# Substitutions in a nanobody against a Vibrio barstar family protein

The target is a barstar family protein from Vibrio: MRIDLIMIENENQLHELMANCFGFPDFYGKNWDAFWDCLCDPGLRNSDLPQVIEFVGSSHLKSTLPESFESLKGCFDGLSREFPNIGTRVDWN

The starting nanobody, numbered sequentially along the chain, is: QLQLVESGGGLVQAGGSMRLSCAASRNIRGYTMGWHRQAPGKQRELVANILFGITFYADSVKGRFTISRDNTKNTVYLQMNSLKVEDTAVYYCAAHRVLRGEEYWGQGTQVTVSS

Co-folded model of the target and the binder:
Amino acid sequence: MRIDLIMIENENQLHELMANCFGFPDFYGKNWDAFWDCLCDPGLRNSDLPQVIEFVGSSHLKSTLPESFESLKGCFDGLSREFPNIGTRVDWN
Amino acid sequence: QLQLVESGGGLVQAGGSMRLSCAASRNIRGYTMGWHRQAPGKQRELVANILFGITFYADSVKGRFTISRDNTKNTVYLQMNSLKVEDTAVYYCAAHRVLRGEEYWGQGTQVTVSS
């Protein structure tokens, strides 16, 4: 799965992109606690996590929304650390 | 503040079974709940994690140990089957939430497997 971050200008747009890419429910709360819950609970997603996620434009996001970038990256890093058996690889390009 | 209280440890013969419980003082939704163990003279190691419906097991316990939770009781369990002398350790319950930087530990319960 390839996710383009270059058009993201605010955190609301980032959460909308995440909800669309990962199939989060319509009641998605658009905050990082809600993101973690939807990422980690397969019952809250309409789709399985892909084996590979490529984020494109990561430097743009880190520049524009540094705290949002750290939260997003922190969630995927935490998932890999706590559940290495899931096998989802995340590339930050 | 989240408090974790382990129970269920003790002495068991090799090949036997034992179930550990970890009661949390409040709602654990969204926390990674886990069991760690520390044998004498060794570093503490992760045994199993559970978060919602996803689980992880260390290779040394796969197929023998099962982590589960009861959402209505804020309680996590570790079912240990086919126990070996090498499983002898103090077992700790842990709770962790990635974005909050929160880490909580129980006081530990001794599991001793005799041959």

All structures and binding changes here are computed predictions, not laboratory measurements.

## 1. Positions 49 and 56

With aspartate in place of Asn49 and serine in place of Phe56, the target is predicted to be engaged far worse than by the starting nanobody, our first template. In the template's CDR2, Asn49 hydrogen-bonds to the backbone of target Glu82 and rests on target Phe83, while Phe56 covers target Phe83, Pro84 and Asn85.

The candidate cannot be placed reliably on the target, so its contacts are unknown. Losing either an amide donor or an aromatic ring could be costly. The template stays.

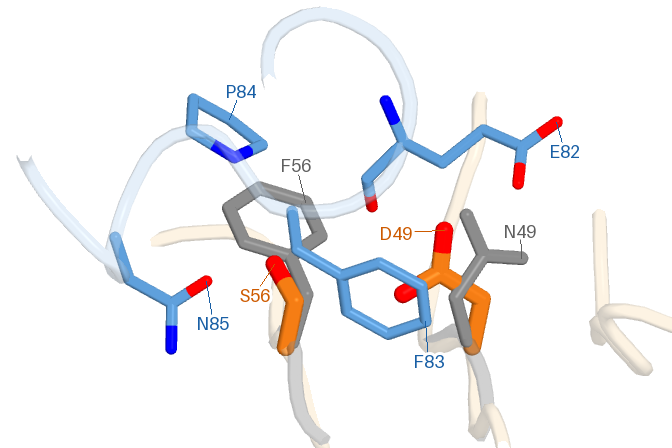
Aspartate in place of Asn49 and serine in place of Phe56, laid onto the template's pose, with old side chains gray, new ones orange and target Glu82, Phe83, Pro84 and Asn85 blue. These views use one predicted model apiece and draw its polar contacts as dashes; the text goes by what most predictions agree on, which may be fewer bonds.

## 2. Position 32

Carrying serine in place of Thr32, the modelled complex appears less stable than the template's. This CDR1 threonine hydrogen-bonds to target Glu82 and lies against both Glu82 and Phe83. Serine keeps the hydrogen bond but loses the packing, which suggests that threonine's methyl group does useful work. Thr32 is retained.

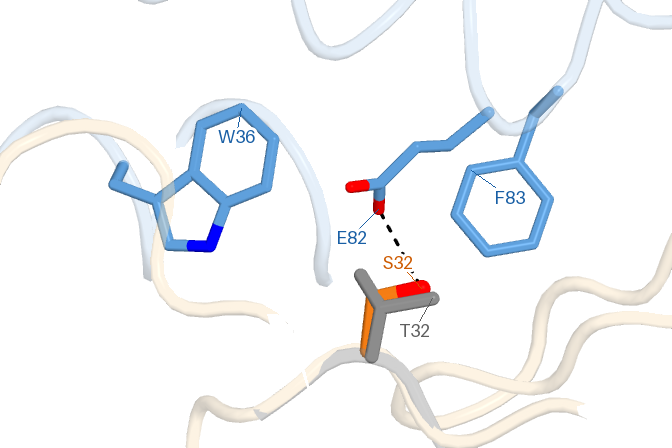
Serine in place of Thr32, beside target Trp36, Glu82 and Phe83.

## 3. Positions 49 and 97

Judged against the template, the candidate with threonine in place of Asn49 and serine in place of Arg97 has a much looser predicted hold. Arg97, in CDR3, forms salt bridges with target Asp33 and Asp37, which serine cannot make. Threonine may be too short to reach the backbone of target Glu82 as Asn49 does. No dependable binding arrangement emerges to test either idea, and both substitutions are dropped.

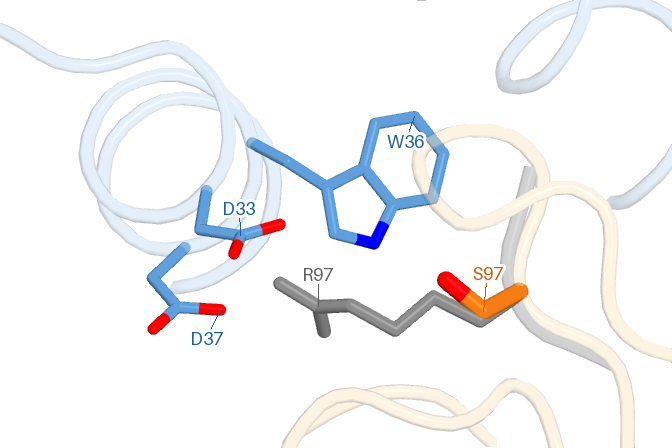
Serine in place of Arg97, laid onto the template's pose near target Asp33, Trp36 and Asp37.

## 4. Position 30

Modelling lysine in place of Gly30 suggests better binding. The CDR1 glycine makes a backbone hydrogen bond to target Trp36, whereas lysine forms a salt bridge with target Asp37. Binder Arg29 and Arg97 both lose their bridges to that aspartate, and binder Ile54 shifts from target Ile86 to Cys40.

Because Asp37 exchanges partners, the contacts alone do not explain the gain. Extra positive charge near an acidic helix may help. This candidate becomes the template.

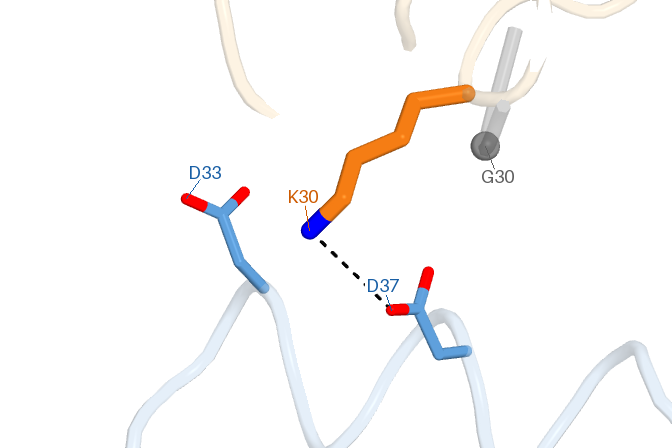
Lysine in place of Gly30, with target Asp33 and Asp37.

## 5. Positions 32 and 49

The candidate with tryptophan in place of Thr32 and tyrosine in place of Asn49 is expected to bind far less tightly than the template. Both original residues are compact and polar, each hydrogen-bonding to target Glu82 and touching Phe83. Two large rings would plausibly crowd this shared site, although the modelled complex is too uncertain to show it. Neither is kept.

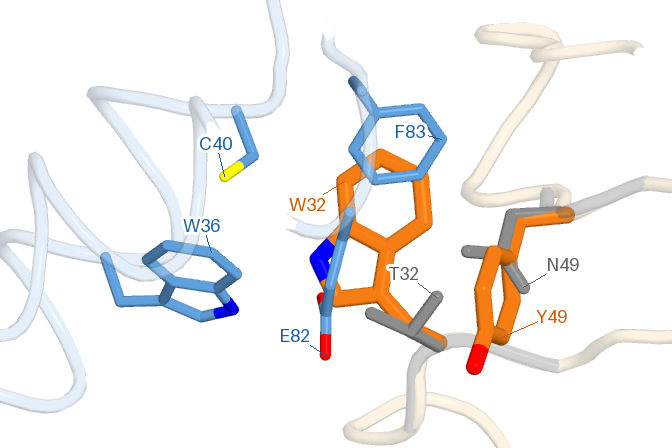
Tryptophan in place of Thr32 and tyrosine in place of Asn49, laid onto the template's pose by target Trp36, Cys40, Glu82 and Phe83.

## 6. Positions 52 and 99

With histidine in place of Phe52 and valine in place of Leu99, the target is predicted to be engaged better than by the template. In CDR2, Phe52 lies across target Asp37, Cys40 and Asp41, and histidine instead hydrogen-bonds to Asp37. In CDR3, Leu99 touches target Trp32, Trp36 and Cys75, and valine keeps both tryptophans while trading Cys75 for Asp33. Binder Lys30 loses its salt bridge.

A polar ring may suit those acidic neighbours better than phenylalanine does, but the gain belongs to the pair. Both enter the template.

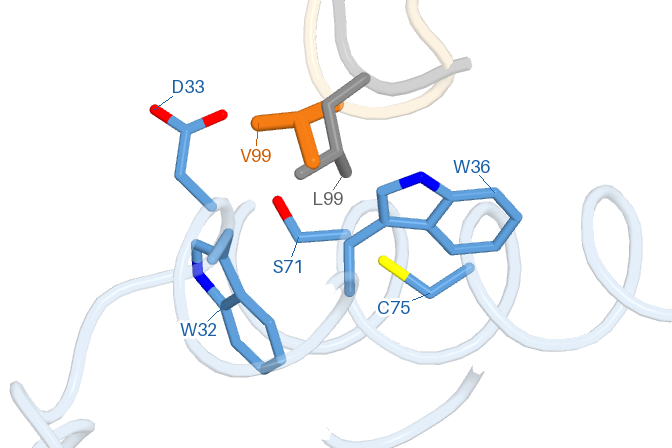
Valine in place of Leu99, among target Trp32, Asp33, Trp36, Ser71 and Cys75.

## 7. Position 56

Carrying asparagine in place of Phe56, the computed complex appears much less stable than the template's. Asparagine still meets target Phe83 and Asn85 but no longer reaches Pro84, and binder Val99 loses contact with target Trp36. Aromatic rings stack well against proline, so the likely cost is the broad nonpolar face that a small amide cannot supply. Phe56 stays.

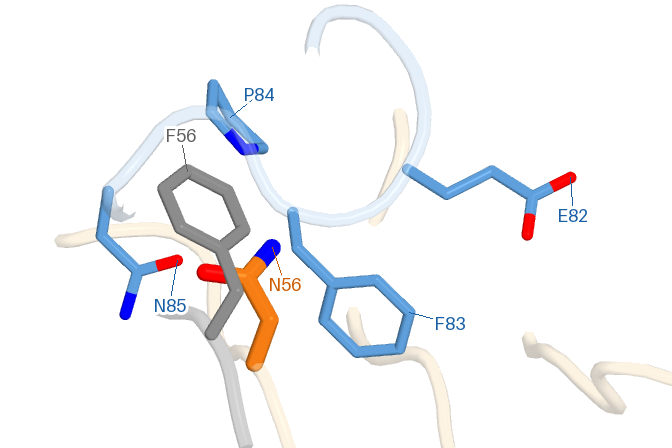
Asparagine in place of Phe56, with target Glu82, Phe83, Pro84 and Asn85.

## 8. Positions 32 and 55

Compared with the template, the candidate with aspartate in place of Thr32 and alanine in place of Thr55 has a far looser predicted grip. Thr55, in CDR2, only grazes target Phe83 and Asn85 in this template, while Thr32 hydrogen-bonds to target Glu82. Aspartate would bring a negative charge up to that glutamate. Repulsion is a reasonable guess, but there is no trustworthy pose, and alanine may contribute. The template is unchanged.

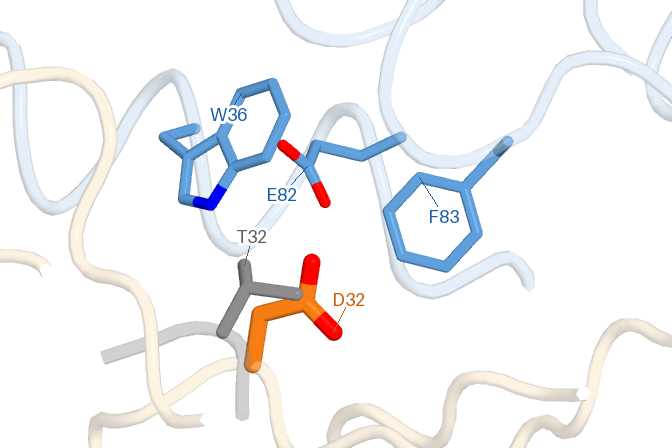
Aspartate in place of Thr32, near target Trp36, Glu82 and Phe83.

## 9. Positions 49 and 96

Modelling lysine in place of Asn49 and glutamate in place of His96 suggests much poorer binding. His96, in CDR3, just brushes target Glu82, so glutamate there could face a like charge. Lysine is probably too long to reproduce Asn49's close fit against the Glu82 backbone and Phe83 of the target. The candidate's placement is too uncertain to separate these effects, and it is set aside.

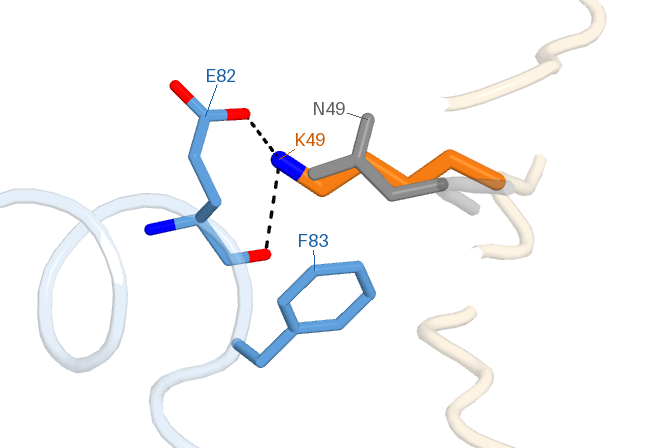
Lysine in place of Asn49, beside target Glu82 and Phe83.

## 10. Position 98

The candidate with proline in place of Val98 is expected to bind less tightly than the template. This CDR3 valine sits against target Trp36 and Gly78. Proline keeps both contacts and adds target Glu82, so lost packing does not explain the decline. Its ring may constrain the loop unfavorably. Valine remains.

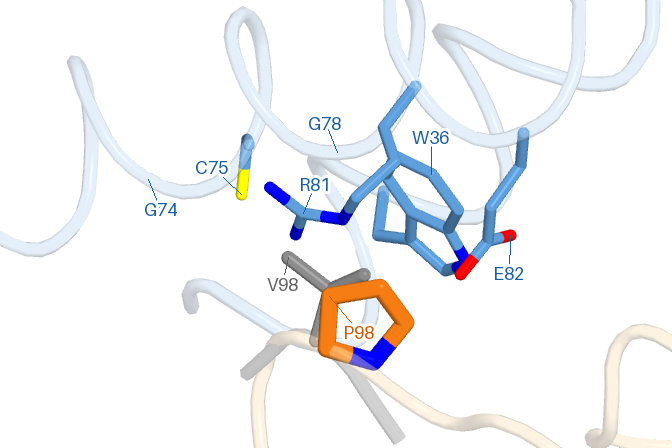
Proline in place of Val98, with target Trp36, Gly78, Arg81 and Glu82 among the residues drawn.

## 11. Positions 32 and 54

With histidine in place of Thr32 and leucine in place of Ile54, predicted engagement is far worse than with the template. Ile54, in CDR2, here leans on target Asp41 and Phe83, and leucine would change its branching. Histidine would put a ring where threonine fits against target Glu82 and Phe83. Either could disturb the fit, but no reliable pose shows how. Neither is carried forward.

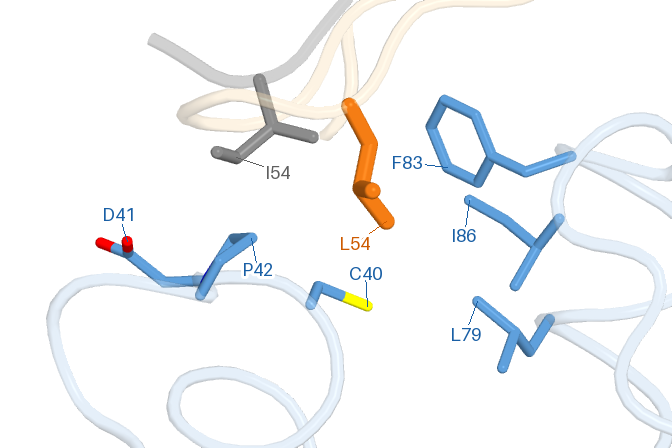
Leucine in place of Ile54, near target Cys40, Asp41, Pro42, Leu79, Phe83 and Ile86.

## 12. Positions 97 and 99

Carrying tyrosine in place of Arg97 and leucine in place of Val99, the modelled complex appears more stable than the template's. Tyrosine replaces arginine's salt bridge to target Asp33 with a hydrogen bond and also settles against target Trp36. The restored leucine keeps valine's contacts with target Trp32 and Asp33, but reaches Cys75 instead of Trp36. Binder His52 gains packing against target Cys40 and Asp41.

The two seem to divide the nonpolar surface between them, though their separate contributions are unknown. Both join the template.

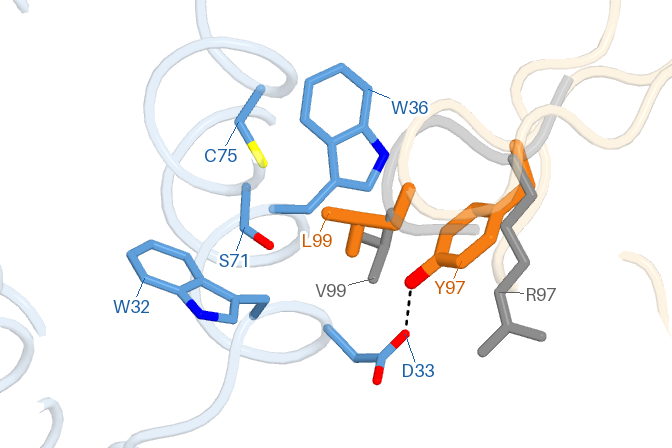
Tyrosine in place of Arg97 and leucine in place of Val99, with target Trp32, Asp33, Trp36, Ser71 and Cys75.

## 13. Position 98

Judged against the new template, the candidate with lysine in place of Val98 has a much looser computed hold. Valine rests on target Trp36, whereas lysine brings its positive charge close to target Arg81. Binder Leu99 slips from target Trp32 and Cys75 onto Trp36, and binder His52 loses its packing against target Asp37. Repulsion and displaced neighbours probably both contribute. Val98 is kept.

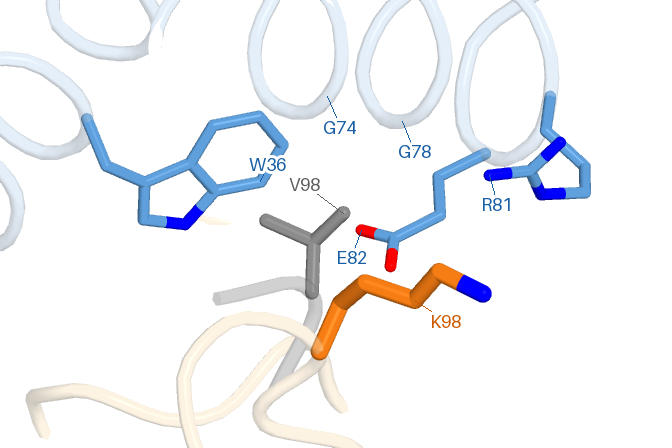
Lysine in place of Val98, near target Trp36, Gly74, Gly78, Arg81 and Glu82.

## 14. Position 99

Modelling threonine in place of Leu99 suggests poorer binding. Threonine still touches target Trp32 and makes a hydrogen bond to Asp33, but gives up Cys75. Packing is also lost between binder Tyr97 and target Trp36, and between binder His52 and target Asp37. The similarly sized valine appeared in an improved candidate, so polarity may matter here as well as reach. Leucine stays.

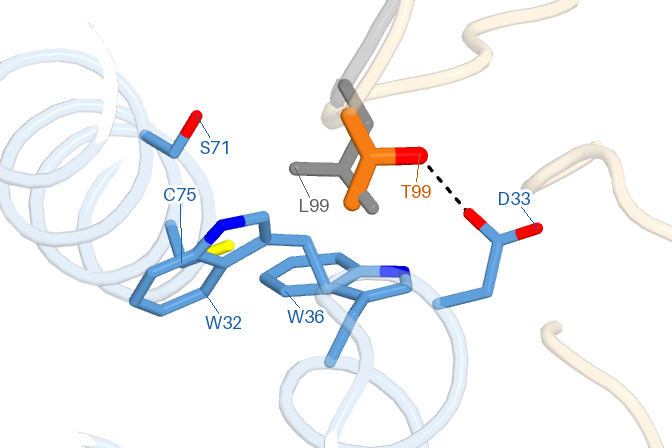
Threonine in place of Leu99, among target Trp32, Asp33, Trp36, Ser71 and Cys75.

## 15. Position 54

The candidate with valine in place of Ile54 is predicted to bind far less tightly than the template. Isoleucine nestles among target Cys40, Pro42, Phe83 and Ile86. Valine, one carbon smaller, keeps Cys40 and Phe83 and picks up Asp41, but misses Pro42 and Ile86. Binder Asn49 also loses its packing against target Phe83, as does binder His52 against target Asp37 and Cys40. Underfilling this hydrophobic site seems to unsettle much of CDR2, and isoleucine is retained.

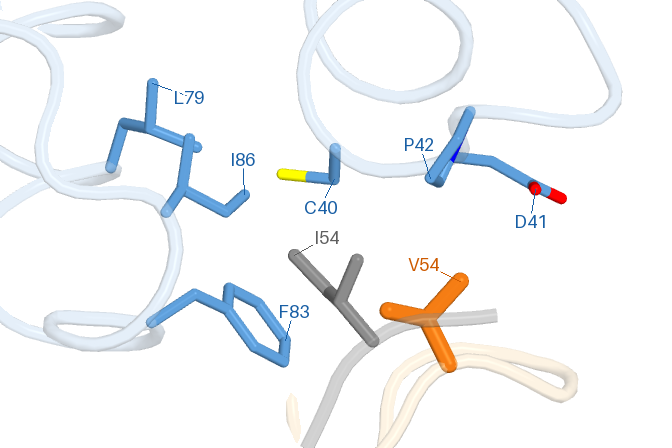
Valine in place of Ile54, with target Cys40, Asp41, Pro42, Leu79, Phe83 and Ile86.

## 16. Positions 97 and 100

With alanine in place of Tyr97 and glutamate in place of Arg100, the target is expected to be engaged far worse than by the template. Tyrosine's contacts with target Asp33 and Trp36 vanish, and alanine makes no consistent contact of its own. Further along CDR3, the salt bridge from Arg100 to target Asp33 gives way to two neighbouring negative charges. Both changes look unfavorable, though their shares cannot be separated. The template stands.

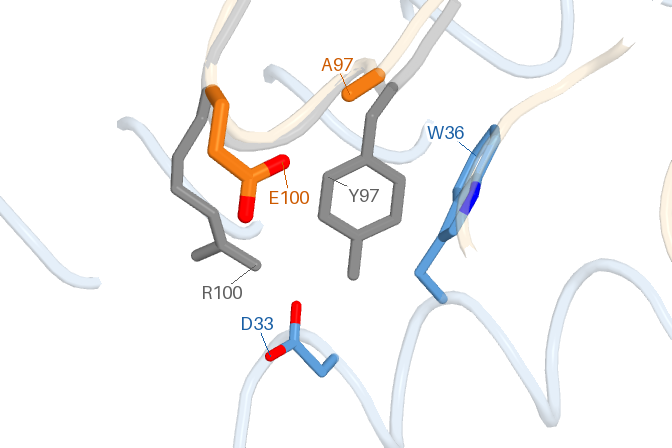
Alanine in place of Tyr97 and glutamate in place of Arg100, beside target Asp33 and Trp36.

## 17. Positions 54 and 98

Carrying leucine in place of Ile54 and arginine in place of Val98, the modelled complex appears less stable than the template's. Leucine meets the same target residues as isoleucine. Arginine gives up valine's contact with target Trp36 and approaches the like charge of target Arg81, but also forms a salt bridge with Glu82. Binder Leu99 and His52 shift as they do with lysine at position 98.

The salt bridge may explain why the decline is milder than with lysine, although the second substitution clouds that comparison. Neither is adopted.

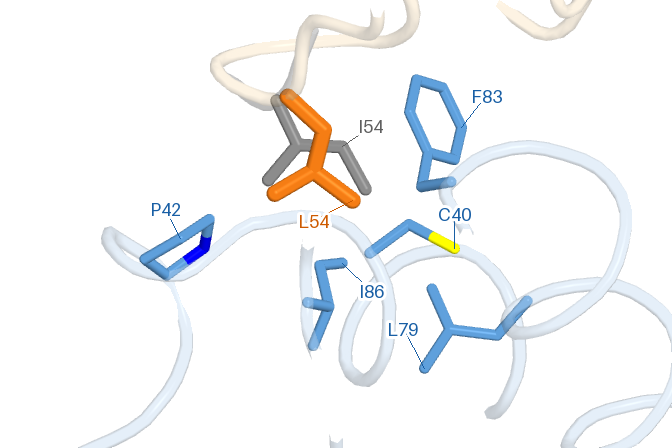
Leucine in place of Ile54, among target Cys40, Pro42, Leu79, Phe83 and Ile86.

## 18. Position 30

Set against the template, the candidate with asparagine in place of Lys30 has a far looser predicted hold. In this template lysine only skims target Trp36, and asparagine makes similarly faint contact with Trp36 and Asp37. These contacts do not explain so large a change. Longer-range attraction between lysine and the target's aspartates would fit its advantage over both glycine and asparagine, but remains an inference. Lysine stays.

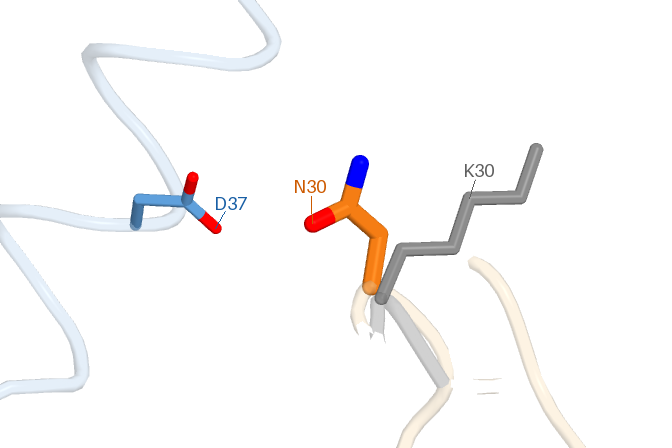
Asparagine in place of Lys30, near target Asp37.

## The resulting design and what the target wants

The best design is candidate 12, which is predicted to bind far better than the starting nanobody. It carries lysine in place of Gly30, histidine in place of Phe52 and tyrosine in place of Arg97, with position 99 back at leucine.

Its sequence is: QLQLVESGGGLVQAGGSMRLSCAASRNIRKYTMGWHRQAPGKQRELVANILHGITFYADSVKGRFTISRDNTKNTVYLQMNSLKVEDTAVYYCAAHYVLRGEEYWGQGTQVTVSS

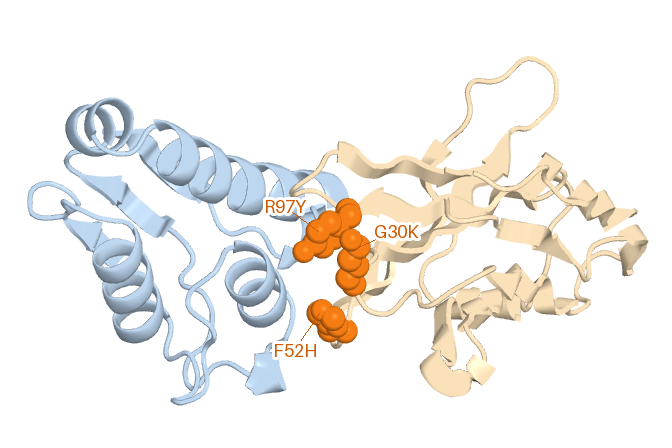
The whole final complex, with the target pale blue, the binder pale orange and the side chains that differ from the start as orange spheres.

Around the target stretch from Glu82 to Ile86, the predictions favor compact hydrogen-bonding residues at binder positions 32 and 49, namely threonine and asparagine, although position 49 was varied only in pairs. Beside them they favor an aromatic ring at 56 and isoleucine's nonpolar bulk at 54. Binder Leu51, never varied, spans target Trp36, Cys40 and Phe83, while the backbone of binder Thr55 bonds to target Asn85.

Along the target helix bearing Trp32, Asp33, Trp36 and Asp37, the favored designs combine packing with partners for the acids. On the binder this means polar rings at 52 and 97, aliphatic side chains at 98 and 99, and positive charge at 30 and 100. The evidence for 52, 97 and 100 also comes from paired substitutions.

The predictions disfavor smaller side chains at binder positions 32, 54 and 56, threonine at 99, and proline or a positive charge at 98, close to target Arg81. Paired substitutions also argue against bulky residues at 32 and 49, and against acidic side chains facing target Asp33 or Glu82.